Engineer: The target is taurine catabolism dioxygenase TauD from Rhodospirillales, possibly just one domain of it: MKSETARLPGSAPGATNGQHHGSPFDLENEGAYRRWRDQKLAGYPGSLDELIVPVEDPARLSADEAAALTSLCRRANMAVYASGVSGAGDKSLPLELGARLGLKRIDKPLTTDEDGVSELAVSGDAEKQSYIPYTDRALGWHTDGTYNPPQRRVRALLLHCAGAAASGGESFLLDPDIAYIHLRDENPDFIGALMRPDALTIPANIEGGIERRSEQAGPAFAIDPETGALHLRYTARKRFVSWADDGADDGAVKGGLECLGRLFTGDSQYIHRVTLKPGWGLVCNNVLHGRTAFVDGAGEAQKRLIYRVYYLDRIAGTGYR

The starting design is a 63-residue minibinder: EDQMEALEKILKNYSTETLEERLKRAKERFKEYLKKNGNPSSLKFFKELIEIVERILEERRRR

Where does it sit?

Analyst: On a site that combines the target's nonpolar I52, P54, A82 and W280 with acidic D49, E56, D57, D64 and E65 and basic R60. The binder's first helix covers the nonpolar patch, its second faces the charged stretch from E56 to E65, and its third rests against E56, S83 and G84. These structures, and every verdict on whether binding rises, falls or holds, are computed rather than measured.

Engineer: Binder Y14, in a loop, only grazes target V53 and P54. Would Y14→F be a step backward?

Analyst: Yes, predicted binding worsens sharply. F14 settles against target P54, but binder R22 loses its salt bridge to target D64, and binder R25 lets go of target S62. Removing the hydroxyl may alter how the loop positions the second helix.

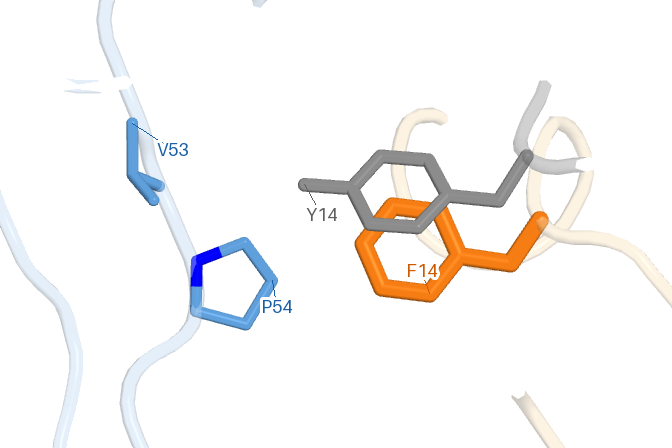
Y14→F beside target V53 and P54, with the old side chain gray, the new one orange and target residues blue. Throughout, dashed lines are the polar contacts of just the one model drawn; the text goes by what most predictions agree on, which may be fewer bonds.

Engineer: Binder K9, on the first helix, forms a salt bridge with target D49. Tell me what K9→R does to predicted affinity.

Analyst: Raises it, making this mutant the current lead. R9 keeps the bridge, and binder T18 gains contact with target D64. Arginine's broader charged group may pair more readily with the carboxylate.

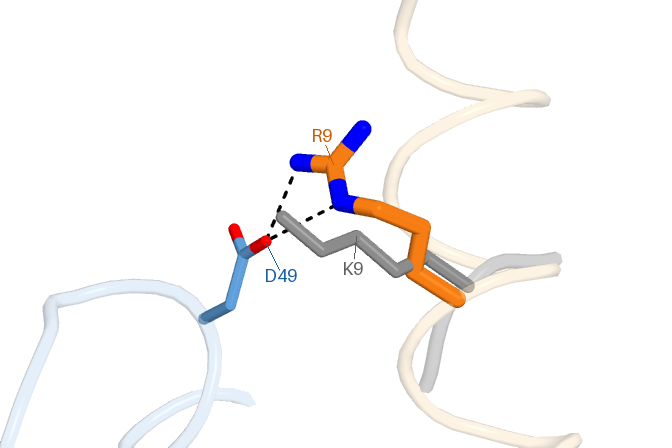
K9→R with target D49.

Engineer: On the second helix, binder R22 hydrogen-bonds to the target's P54 backbone and pairs with D64 and E65. Compare R22→H with the current lead: which is expected to bind more tightly?

Analyst: Neither; they look equivalent, so R22 stays. H22 hydrogen-bonds to target E56 and lies against it and E65, perhaps making up for the lost salt bridges.

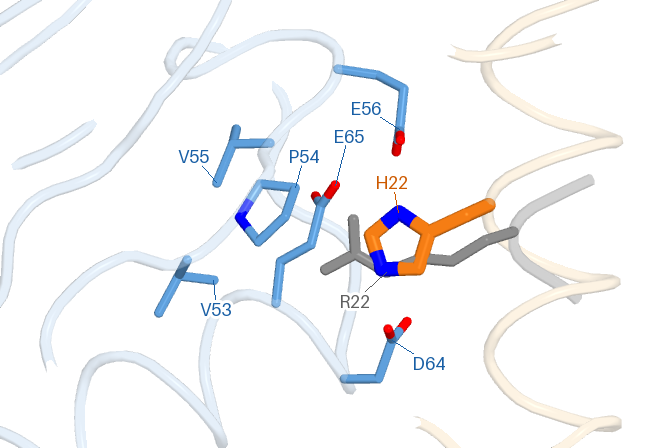
R22→H with target P54, E56, D64 and E65.

Engineer: Binder E1 has no stable contact, R25 engages target E56, S62, D64 and E65, and binder Y33 hydrogen-bonds to target D57. Does combining E1→H, R25→Y and Y33→N enhance modelled affinity?

Analyst: No, it is greatly diminished, and the mutant cannot be placed reliably on the target. Losing R25's positive charge among those acids is a plausible cause, but the three mutations cannot be separated.

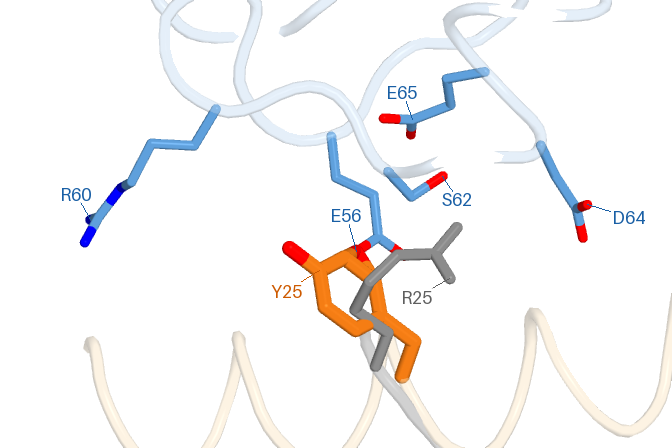
R25→Y with target E56, R60, S62, D64 and E65.

Engineer: Binder A6, on the first helix, just brushes target D49. Does A6→I leave predicted binding unchanged?

Analyst: No, it goes up, and I6 joins R9 in the current lead. Isoleucine lightly reaches target D49, I52 and W280, while binder T18 leaves target D64. The larger side chain probably covers more of the nonpolar patch, though such faint contacts are thin evidence.

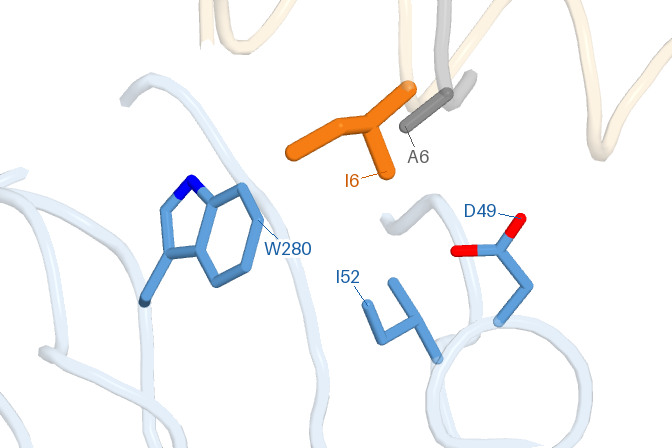
A6→I with target D49, I52 and W280.

Engineer: Binder R29, on the second helix, lies against target E56 in a salt bridge and hydrogen-bonds to the target's R60 backbone, close to that residue's positive charge. What does R29→K do to computed affinity?

Analyst: Lowers it greatly. K29 only skims target E56 and D57. Charge alone appears insufficient here; arginine's flat, multi-donor head likely supplies packing and hydrogen bonding that lysine cannot match.

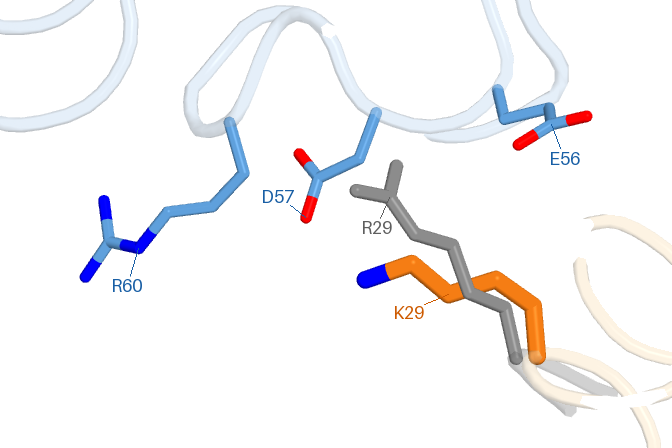
R29→K with target E56, D57 and R60.

Engineer: So the binder retains R29 and its contacts. Its A26 hardly reaches target E56, and its F45, on the third helix, rests on target S83 and G84. Would A26→P, R29→L and F45→Y together be a step backward?

Analyst: Yes, predicted binding is far weaker. The binder shifts: P26 has no lasting contact, L29 grazes target E56 and V85, and Y45 stays on target S83 and G84. Proline may distort the second helix, and leucine may replace arginine poorly, but neither effect is isolated.

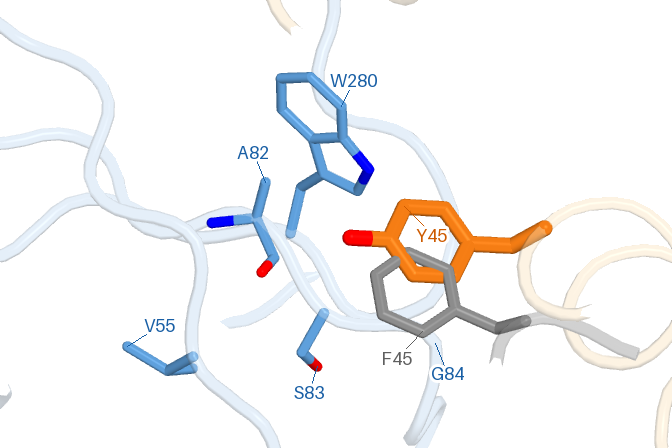
F45→Y with target V55, A82, S83, G84 and W280.

Engineer: Binder L7 sits on target P54, while binder R22 and R29 hold the charged stretch as before. Tell me what L7→I, R22→K and R29→F jointly do to expected affinity.

Analyst: They raise it, and all three enter the current lead. I7 contacts target P54 and A82. K22 keeps the bond to the target's P54 backbone and pairs with E56 and E65. F29 lies across target E56, D57 and R60, possibly preserving a flat surface while removing repulsion from R60. Binder R25 takes up the bond to that residue's backbone but gives up its bridge to target D64. No single mutation can take the credit.

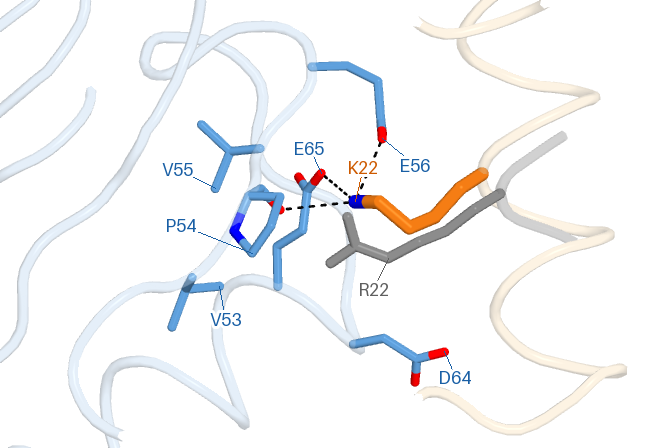
R22→K with target P54, E56, D64 and E65.

Engineer: Binder E21, on the second helix, is near the similarly charged target D64. Which is predicted to bind more tightly, E21→Q or the current lead?

Analyst: Neither; they come out alike, and E21 stays. Q21 makes only glancing contact with target D64, so the repulsion it removes probably costs little.

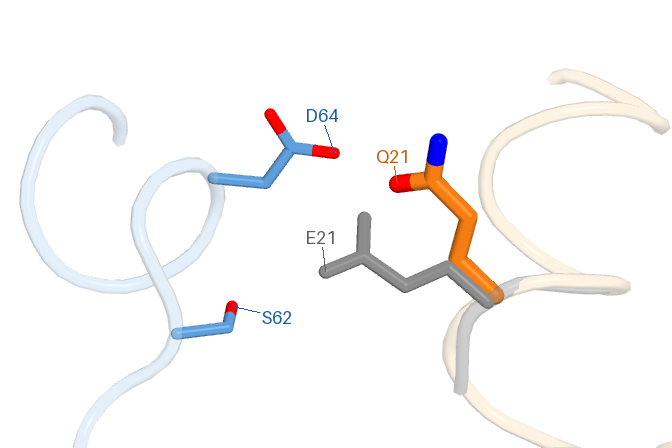
E21→Q with target S62 and D64.

Engineer: Binder F46, on the third helix, presses against target E56 and V85. Does F46→N show enhanced affinity in the predictions?

Analyst: No, diminished. N46 scarcely reaches target E56 and leaves V85. Binder I7 also loses target A82, and binder F29 loses target R60. A small polar amide apparently cannot fill the ring's space.

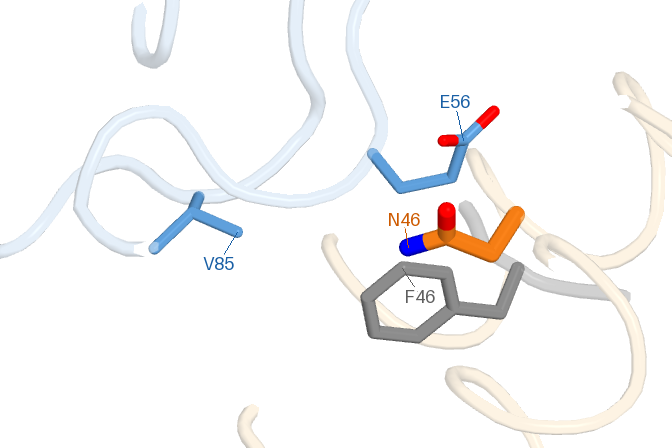
F46→N with target E56 and V85.

Engineer: Binder F29 covers target E56, D57 and R60. Does F29→P leave modelled binding unchanged?

Analyst: No, it drops steeply. P29 retains only a trace of contact with target E56, and binder R25 loses interactions with target E56, R60 and E65. Proline removes the aromatic surface and lacks the backbone NH a helix relies on, so both packing and shape may suffer.

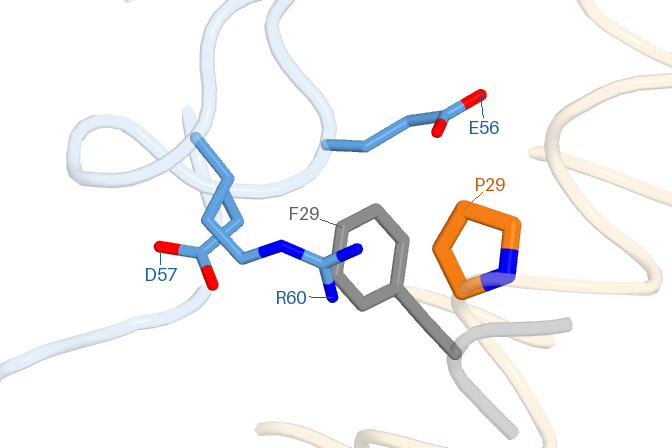
F29→P with target E56, D57 and R60.

Engineer: Binder Q3, early in the first helix, touches target K277 and hydrogen-bonds to W280 while resting on it. What does Q3→D do to predicted affinity?

Analyst: Nothing meaningful; it holds steady, and Q3 remains. D3 contacts only target K277, suggesting that glutamine's hold on the tryptophan is dispensable.

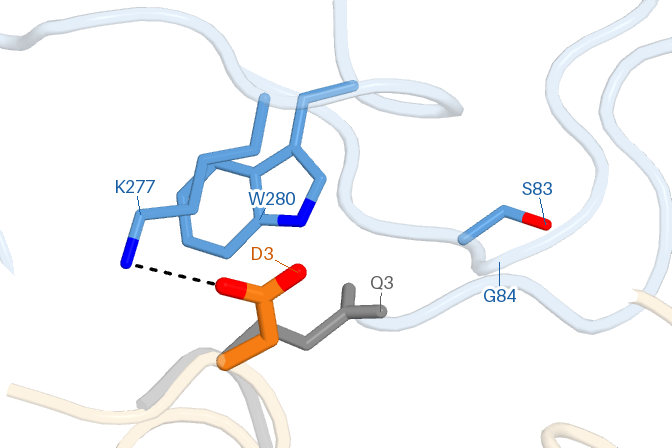
Q3→D with target K277 and W280.

Engineer: Binder D2, in the opening loop, has no settled contact, and binder Q3 and F29 sit as described. Would D2→S, Q3→S and F29→Y together be a step backward?

Analyst: No, the prediction is more like standing still, so none is carried forward. S2 brushes target K277, and S3 touches and hydrogen-bonds to target W280. Y29 keeps the ring's contacts and bonds to the target's R60 backbone, as binder R25 loses its own bond there. That exchange may explain the tie, though the mutations could also offset one another.

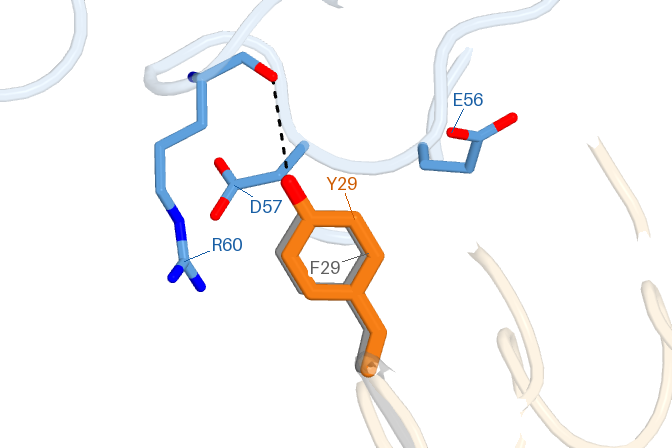
F29→Y with target E56, D57 and R60.

Engineer: Binder E32, on the second helix, forms a salt bridge with target R60. Tell me what E32→K does to computed affinity.

Analyst: Leaves it essentially unchanged, and E32 stays. K32 puts a positive charge near target R60, and binder I10 loses contact with target D49. The contacts do not explain this tolerance, though water may screen the charges.

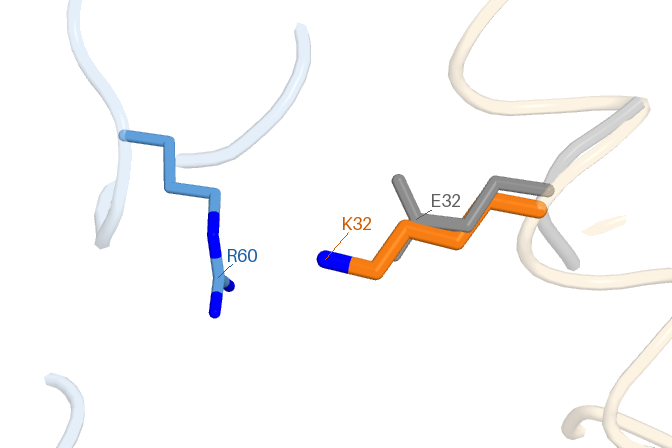
E32→K with target R60.

Engineer: Which design comes out best overall?

Analyst: The one carrying A6→I, L7→I, K9→R, R22→K and R29→F. It has a confidently modelled interface and is predicted to bind far better than the start: EDQMEIIERILKNYSTETLEEKLKRAKEFFKEYLKKNGNPSSLKFFKELIEIVERILEERRRR

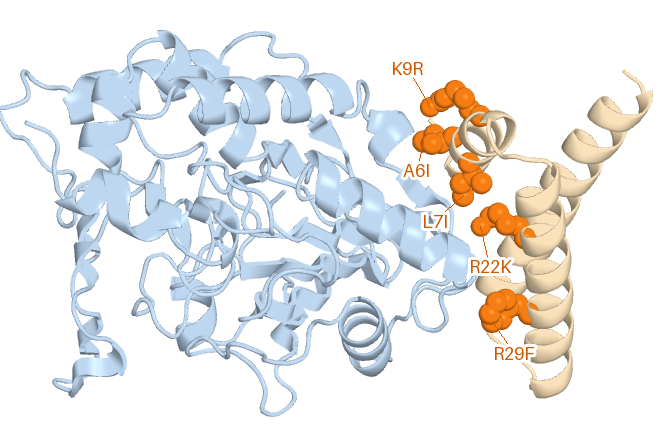
The final complex, with the target pale blue, the binder pale orange and side chains that differ from the start as orange spheres.

Engineer: What does this target want from a binder?

Analyst: On the binder's first helix, the predictions favor nonpolar side chains over target I52, P54, A82 and W280. I6, I7, I10 and L11 supply them, though only I6's benefit is isolated. Arginine is preferred to lysine at binder position 9, opposite target D49.

On the second helix, the favored design points K22 and R25 at target E56 and E65, although histidine is tolerated at 22. Binder position 29 seems to need a broad, flat group: arginine serves, as do phenylalanine and tyrosine alongside other mutations. On the third helix, F45 and F46 provide aromatic packing against target E56 and S83 to V85. Binder positions 3, 21 and 32 accept changes of charge.

The predictions argue against removing the hydroxyl from binder Y14, placing lysine at 29 or asparagine at 46, putting proline in the second helix and, less certainly, giving up R25.